# Antibody variants against the Listeria protein LMHCC_1068

The target was the UPF0473 protein LMHCC_1068 from Listeria monocytogenes serotype 4a. Its site was a largely helical surface mixing acidic and hydrophobic residues, with a neighboring loop and part of a strand.

Target sequence: MAEEHNHNHEEENIIWITNEEGKEEAYEILFDFDSKDFDKSYVLYFPAGKGEDEEIEILASSYIQDEEGKQGQLKPVETDEEWDMIEEILATFLADEDEE

Starting antibody Fv: VH: QVQLVQSGAEVKKPGASVKVSCKGSGYTFQFLIMHWVRQAPGQRLEWIGEIRPFRNKAYYNQKFKGRVTLTVDISASTAYMELSSLRSEDTAVYYCARAQPLEMKLWAMDVWGQGTLVTVSS VL: DVVMTQSPLSLPVTPGEPASISCRSSQSLVDNDGNSYLNWYLQKPGQSPQLLIYGGSNRLSGVPDRFSGSGSGTDFTLKISRVEAEDVGVYYCMQSLPGSSTFGQGTKVEIK

Modelled complex:
Amino acid sequence: MAEEHNHNHEEENIIWITNEEGKEEAYEILFDFDSKDFDKSYVLYFPAGKGEDEEIEILASSYIQDEEGKQGQLKPVETDEEWDMIEEILATFLADEDEE
Amino acid sequence: QVQLVQSGAEVKKPGASVKVSCKGSGYTFQFLIMHWVRQAPGQRLEWIGEIRPFRNKAYYNQKFKGRVTLTVDISASTAYMELSSLRSEDTAVYYCARAQPLEMKLWAMDVWGQGTLVTVSS
Amino acid sequence: DVVMTQSPLSLPVTPGEPASISCRSSQSLVDNDGNSYLNWYLQKPGQSPQLLIYGGSNRLSGVPDRFSGSGSGTDFTLKISRVEAEDVGVYYCMQSLPGSSTFGQGTKVEIK
């Protein structure tokens, strides 16, 4: 087996994504959620290692939970309707943190 | 404090275009919806459209589709509304308004700009 | 297209008396989870609009409790239990279904 990282991401809140060059890049999970309307799960994340004052690029992907209920392969978000839902949940998440 | 400050009044001739700016401060601009609403003299409020800065996605009132363009400059925390092919009936006060989800799924325009008068006359 | 109809369009009131404004939608504004996509705004003379009620019945922080919203489906009501001089202006309902918004015609409330 290759020595590429095969990390357990759930305990550390980090996911590793292999780029097109074969390098793994670390991302921090902001949160995840399930949608009954689209019968998919979604995860929001951002590049690990950014400074606090840097502008953070938030990314989103969809996935189907496997038969054990764990995160399956990440796939692009496909539709405007899905993106509108994701943005709503993100805005709500951030409003709860700001508390007026 | 959350604040929206709009560009100043404009006088235009029929057939011209106008671009109104709306600068937000005191909140995370990129994650909240910006609406545009107009009010002709003595008339009701009329929704023009909304823009979602995070994905740069706009939705428009069908009445204005093809003449209005909503854009944002996230680094300047500024939204823009451009209305083209102006007619005299486009004379109105144009408002920007920020919406946030006061509860899950319950978006509401809780902060409004001061309004920008656009006068279209020959 | 969602059509929003308010009545009355003009509402003269005596200070201290109740006021009631009706808003009807051409289609249901309530989703399967019970959320109401209906907001109420007040535009006082010479001012930008301000939010009063969201989600059909929720008062925005700082709005006096003499204002209340009710209704479901296609029929919504804004009530003012005791009208005060600062309540004059034009009241608008607005539907806020995802990706679209529509204002009612407005109800002008004035002191008689």
């Amino acid at each position: 087996m290759a020595e590429e990282h095969n990390h357990n991401h759930e305990e550390e809140n980090i996911i590793w994504i292999t780029n097109e060059e074969g390098k793994e890049e670390a991302y921090e999970i902001l949160f995840d959620f399930d949608s009954k309307d689209f019968d998919k799960s979604y995860v929001l994340y951002f590049p690990a290692g950014k400074g606090e004052d840097e502008e953070i690029e938030i990314l989103a992907s969809s996935y189907i939970q496997d038969e054990e209920g764990k995160q399956g392969q990440l796939k692009p978000v496909e539709t405007d309707e899905e993106w509108d839902m994701i943005e709503e949940i993100l805005a709500t998440f951030l409003a709860d943190e700001d508390e007026e | 404090q959350v604040q929206l400050v709009q560009s100043g009044a404009e006088v235009k001739k029929p057939g011209a275009s106008v671009k109104v700016s709306c600068k937000g401060s005191g909140y995370t601009f990129q994650f909240l919806i910006m609406h545009w609403v107009r009010q002709a003299p003595g008339q009701r409020l009329e929704w023009i459209g909304e823009i979602r800065p995070f994905r740069n996605k706009a939705y428009y009132n069908q009445k204005f589709k093809g003449r209005v363009t909503l854009t944002v400059d996230i680094s300047a925390s500024t939204a823009y509304m451009e209305l083209s092919s102006l007619r005299s009936e486009d004379t109105a006060v144009y408002y920007c308004a920020r919406a946030q989800p006061l509860e899950m799924k319950l978006w509401a325009m809780d902060v409004w700009g001061q309004g920008t008068l656009v006068t279209v006359s020959s | 297209d969602v059509v929003m109809t308010q009545s009355p369009l003009s509402l003269p009131v005596t200070p201290g008396e109740p006021a009631s404004i009706s808003c009807r939608s051409s289609q249901s504004l309530v989703d399967n989870d019970g959320n109401s996509y209906l907001n109420w705004y007040l535009q006082k003379p010479g001012q930008s609009p301000q939010l009063l009620i969201y989600g059909g019945s929720n008062r925005l922080s700082g709005v006096p409790d003499r204002f209340s919203g009710s209704g479901s489906g296609t029929d919504f009501t804004l009530k003012i239990s005791r009208v005060e001089a600062e309540d004059v202006g034009v009241y608008y309902c607005m539907q806020s279904l995802p990706g679209s918004s529509t204002f009612g015609q407005g109800t002008k409330v004035e002191i008689k």

Every complex was modeled, and every binding outcome was predicted from those models rather than measured. Binder residues carry H: or L: for the heavy or light chain, target residues have no prefix, and numbering runs sequentially along each chain.

At the start, CDR-H2 formed salt bridges with D80 and D84, CDR-H3 lay along the helix around E88 and A91, and H:F31 rested against I58, L90 and L94. Each variant was compared with the parent sequence, the best design up to that point.

## H:K105N

H:K105N was predicted to diminish binding and was dropped. The CDR-H3 lysine had leaned against E88, and asparagine removed its positive charge beside an acidic surface. That may explain the loss, although the variant could not be placed reliably on the target.

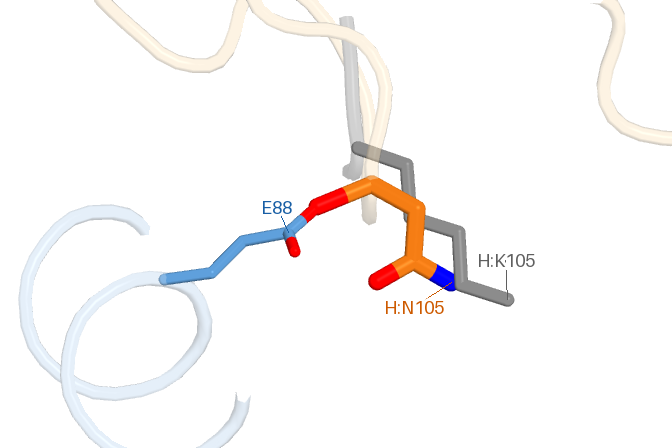
H:K105N beside E88, with the old side chain gray, the new one orange and the target blue. In every panel, a dashed line is a polar contact in that particular model; the text counts only contacts that most of the models share.

## H:P101L and H:M104S

Together, H:P101L and H:M104S left predicted binding essentially unchanged, so neither was kept. In CDR-H3, leucine touched E88 and A91 where proline had touched A91 and T92. Serine traded methionine's contacts with I89 and T92 for a hydrogen bond to E88. These gains and losses may have balanced.

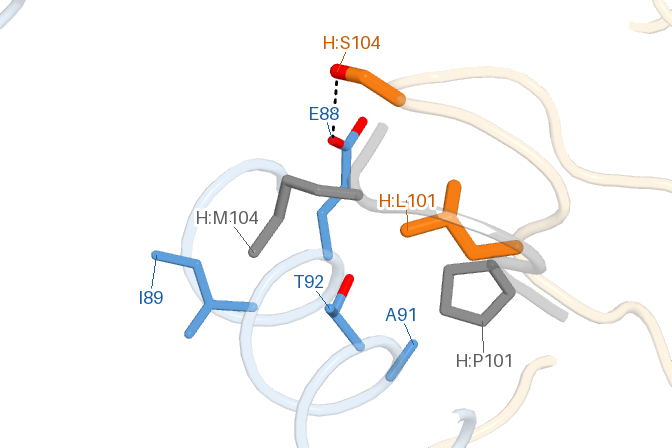
H:P101L and H:M104S with E88, I89, A91 and T92.

## L:G99Y

L:G99Y was predicted to boost binding and entered the parent sequence. The CDR-L3 glycine had made no lasting contact, whereas tyrosine lay against D80 and D84 and hydrogen-bonded to D84. Its reach and hydroxyl group probably suited this acidic patch. The binder also shifted, gaining heavy-chain contacts with E97 and D98 and losing the H:K57 salt bridge to D80.

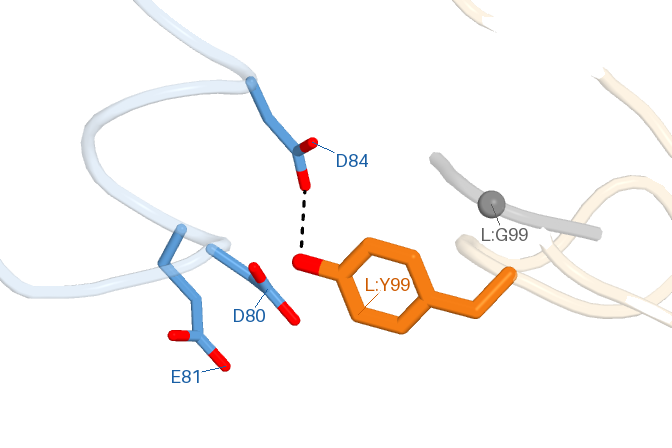
L:G99Y with D80, E81 and D84.

## H:F54L and H:P101L

Combining H:F54L with H:P101L boosted predicted binding, and both were carried forward. In CDR-H2, H:L54 kept phenylalanine's contacts with I58, W83 and L90 and added E87. H:L101 retained A91 and added E88, while H:Q30 gained a hydrogen bond to the I58 backbone. The leucines may have fitted the helix more closely, but neither could be credited alone.

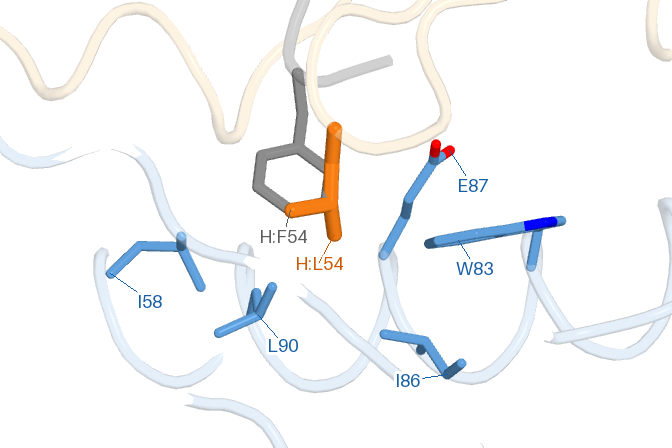
H:F54L with I58, W83, I86, E87 and L90.

## H:R52N and H:K105Y

The pair H:R52N and H:K105Y was predicted to diminish binding sharply and was discarded. H:R52 in CDR-H2 had formed salt bridges with D84 and E87, while H:K105 only grazed E88. Removing positive charge against this acidic helix was a plausible cause, but the modeled placement was too uncertain to reveal the new contacts.

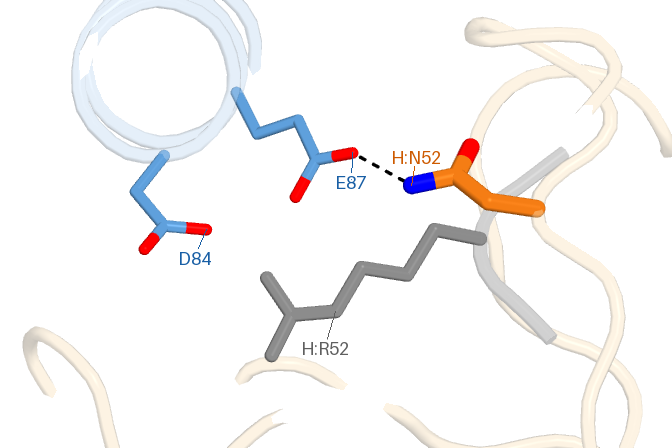
H:R52N with D84 and E87.

## H:K105R

H:K105R made little difference to predicted binding, and lysine stayed. Arginine brushed E88 as lightly as lysine had. Set beside the asparagine result, this suggested that a long, positive side chain mattered here more than close contact.

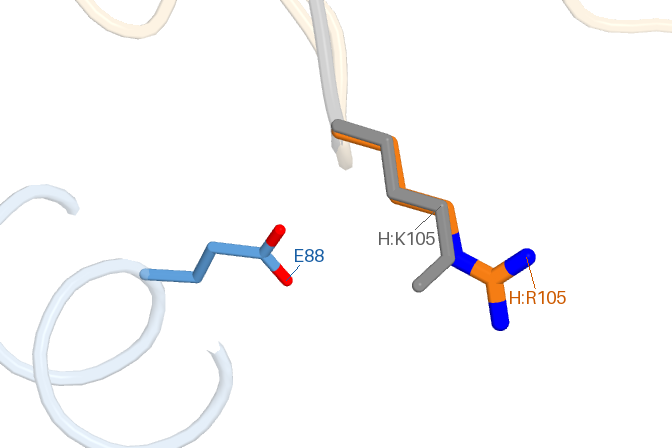
H:K105R beside E88.

## H:F31Y and H:M104H

Predicted binding diminished with H:F31Y and H:M104H, leaving the parent sequence in place. In CDR-H1, tyrosine kept L90 and L94 but exchanged I58 for F93. Histidine preserved methionine's contact with E88 and added a hydrogen bond. A hydroxyl may have been unwelcome in the hydrophobic patch, though either mutation could have caused the decline.

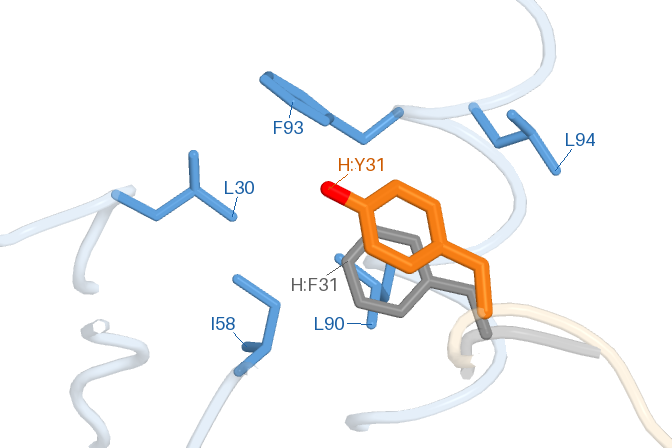
H:F31Y with target residues L30, I58, L90, F93 and L94.

## H:W107V

H:W107V was predicted to diminish binding and was not retained. The CDR-H3 tryptophan had covered E87 and A91, whereas valine made no consistent contact. H:R52 also lost its close packing with E87, and H:L54 lost L90. Valine was probably too small to span the distance bridged by the indole ring.

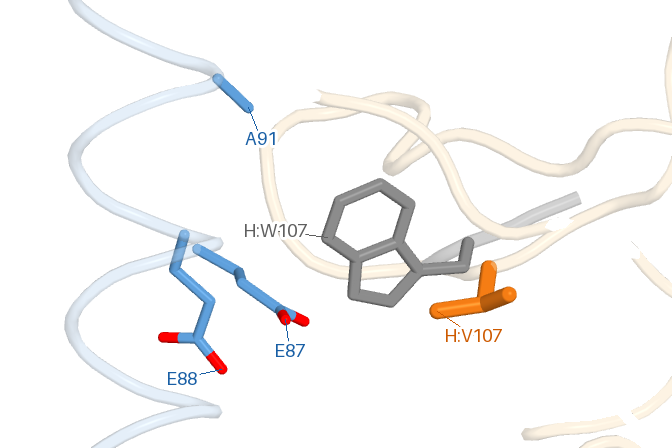
H:W107V with E87, E88 and A91.

## H:Q30T and L:N32S

The variant carrying H:Q30T and L:N32S had greatly diminished predicted binding and was set aside. In CDR-H1, glutamine had lain along E57 and I58 and hydrogen-bonded to the I58 backbone. The shorter threonine lost those contacts, and H:R55 lost its salt bridges to D84 and E87. Neither asparagine nor serine at the CDR-L1 position engaged the target, making the heavy-chain mutation the likelier cause.

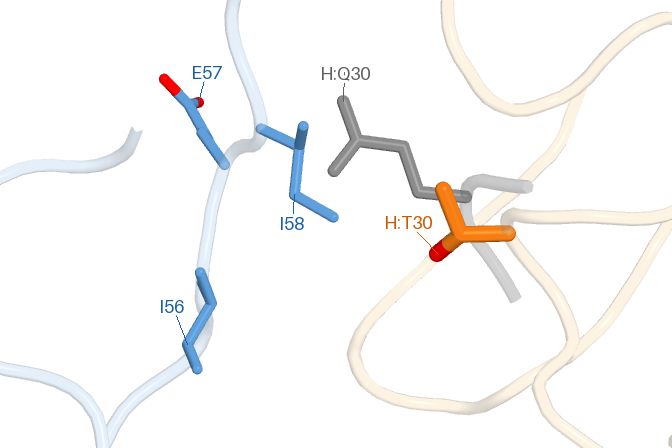
H:Q30T with I56, E57 and I58.

## H:F31A and L:G34D

Together, H:F31A and L:G34D were predicted to boost binding, and both joined the parent sequence. Alanine kept L90 but gave up phenylalanine's contacts with I58 and L94, while H:W107 gained E88. In CDR-L1, aspartate made no stable target contact, nor had glycine. The contacts did not readily explain the gain or show which mutation supplied it.

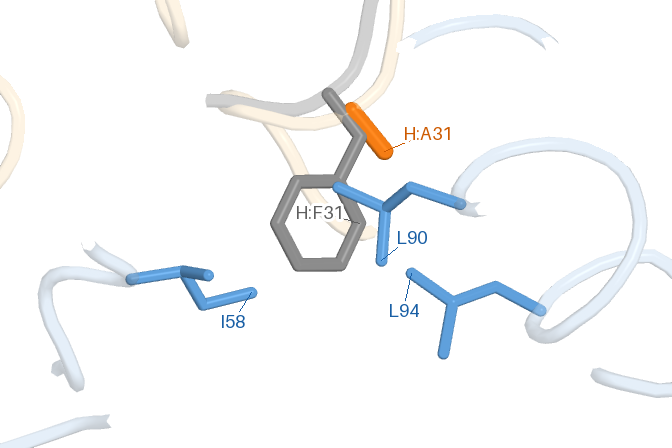
H:F31A with I58, L90 and L94.

## L:N32S

On its own, L:N32S left predicted binding about level and was not adopted. The position had no persistent contact before or after. This pointed further to H:Q30T as the source of the earlier large loss, although the parent sequence had since changed.

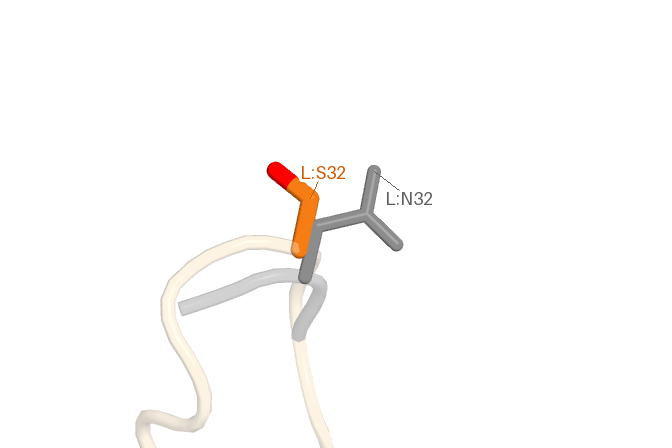
L:N32S, with no target residue near enough to be drawn.

## H:L54Y and H:R55M

Introducing H:L54Y and H:R55M was predicted to diminish binding severely, and neither was kept. Leucine had nestled among I58, W83, E87 and L90. Arginine had rested against W83 and formed salt bridges with D80, D84 and E87. No dependable arrangement emerged for the variant. Methionine could not replace the charge, and tyrosine may have crowded the hydrophobic patch, but their effects were not separated.

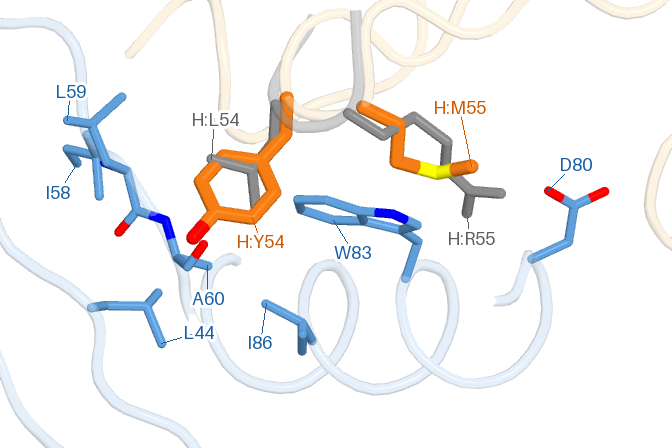
H:L54Y and H:R55M with target residues including I58, D80, W83 and I86.

## H:Q30F and H:L54H

With H:Q30F and H:L54H, predicted binding diminished greatly, so the parent sequence stood. Phenylalanine touched I58 and L94, but its ring could not reproduce glutamine's hydrogen bond to the I58 backbone. Histidine hydrogen-bonded to that backbone and to E87 and kept W83, yet lost leucine's packing with I58 and L90. The H:R55 salt bridge to D80 also disappeared. The new polar contacts apparently did not compensate.

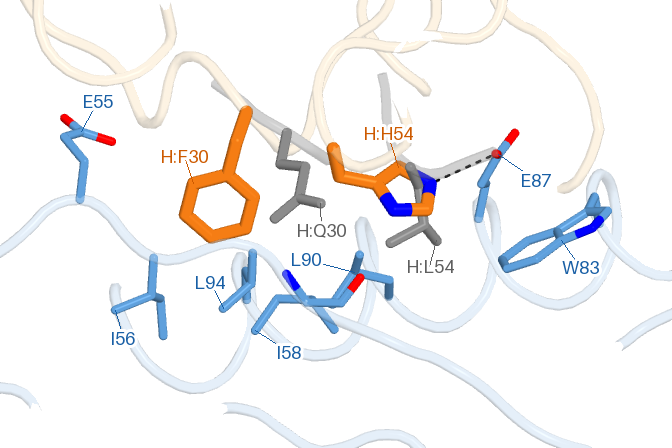
H:Q30F and H:L54H with target residues including I58, W83, E87, L90 and L94.

## H:L32M and H:Y59N

H:L32M with H:Y59N had no appreciable effect on predicted binding, and the pair was not carried forward. Methionine in CDR-H1 lost leucine's faint contact with A91. Asparagine in CDR-H2 lost tyrosine's packing and hydrogen bond with D80. Those contacts seemed dispensable, though a new hydrogen bond from H:S77 to E55 may have offset their loss.

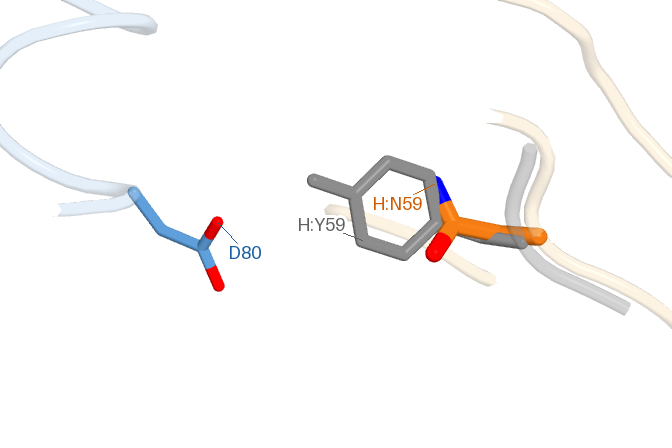
H:Y59N beside D80.

## H:K105G and L:Y99G

The mutations H:K105G and L:Y99G were predicted to diminish binding and were dropped. H:G105 replaced lysine's glancing contact with a backbone hydrogen bond to E88, while L:G99 lost tyrosine's hold on D80 and D84. The result agreed with the earlier benefit of that tyrosine, although losing the lysine's charge may also have contributed.

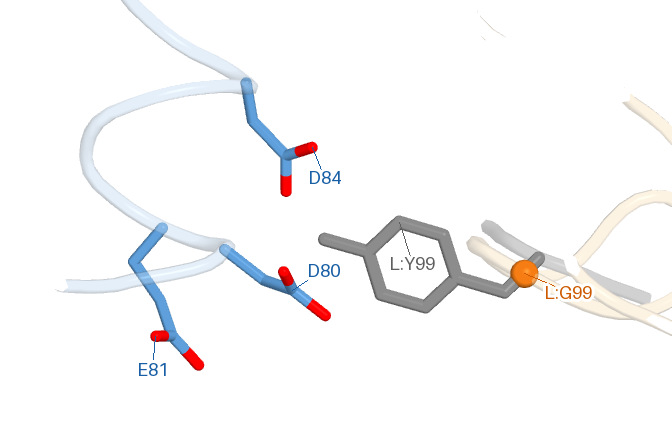
L:Y99G with D80, E81 and D84.

## H:T28L and H:M104G

Predicted binding held roughly steady with H:T28L and H:M104G, and the parent sequence was retained. Leucine in CDR-H1 met L94 as threonine had. Glycine only skimmed E88, where methionine had packed, but H:K105 made firmer contact with that glutamate and may have filled in.

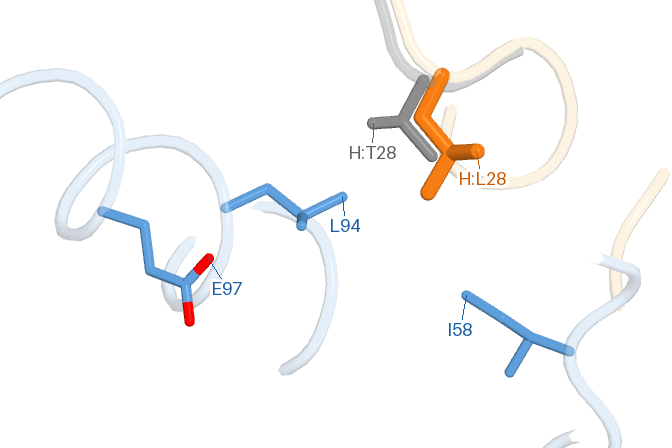
H:T28L with I58, L94 and E97.

## The combined mutations: H:F31A, H:F54L, H:P101L, L:G34D and L:G99Y

The best design overall carried H:F31A, H:F54L, H:P101L, L:G34D and L:G99Y. Together they were predicted to boost binding greatly over the start, and the interface was modeled with confidence.

Final antibody Fv: VH: QVQLVQSGAEVKKPGASVKVSCKGSGYTFQALIMHWVRQAPGQRLEWIGEIRPLRNKAYYNQKFKGRVTLTVDISASTAYMELSSLRSEDTAVYYCARAQLLEMKLWAMDVWGQGTLVTVSS VL: DVVMTQSPLSLPVTPGEPASISCRSSQSLVDNDDNSYLNWYLQKPGQSPQLLIYGGSNRLSGVPDRFSGSGSGTDFTLKISRVEAEDVGVYYCMQSLPYSSTFGQGTKVEIK

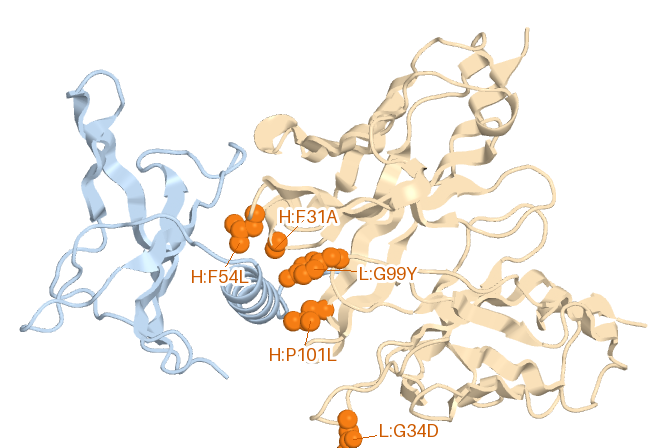
The whole final complex, with the target pale blue, the binder pale orange and side chains that differ from the start as orange spheres.

## What the predictions favored

Against the helix's acidic residues, the predictions favored positive charge and hydrogen-bond donors. H:R52 and H:R55 together paired with D80, D84 and E87, with H:K57 also at D80. L:Y99 reached D80 and D84 and was the only improvement traced to a single mutation. Near E88, H:K105 tolerated arginine but not asparagine.

Elsewhere, the predictions favored side chains of suitable shape and reach: aliphatic H:L54 among I58, W83 and L90, H:L101 and the large H:W107 over A91, and the long, polar H:Q30 at the I58 backbone. Small H:A31 and acidic L:D34 were supported only as a pair, as were the leucines. H:T28, H:L32, H:Y59 and H:M104 appeared more forgiving, each having changed within a neutral pair.

The predictions argued against shrinking H:W107, returning L:Y99 to glycine or neutralizing H:K105. The largest predicted losses, all from paired mutations, came in variants that replaced H:Q30, removed the charge of H:R52 or H:R55, or put a polar ring in place of H:L54.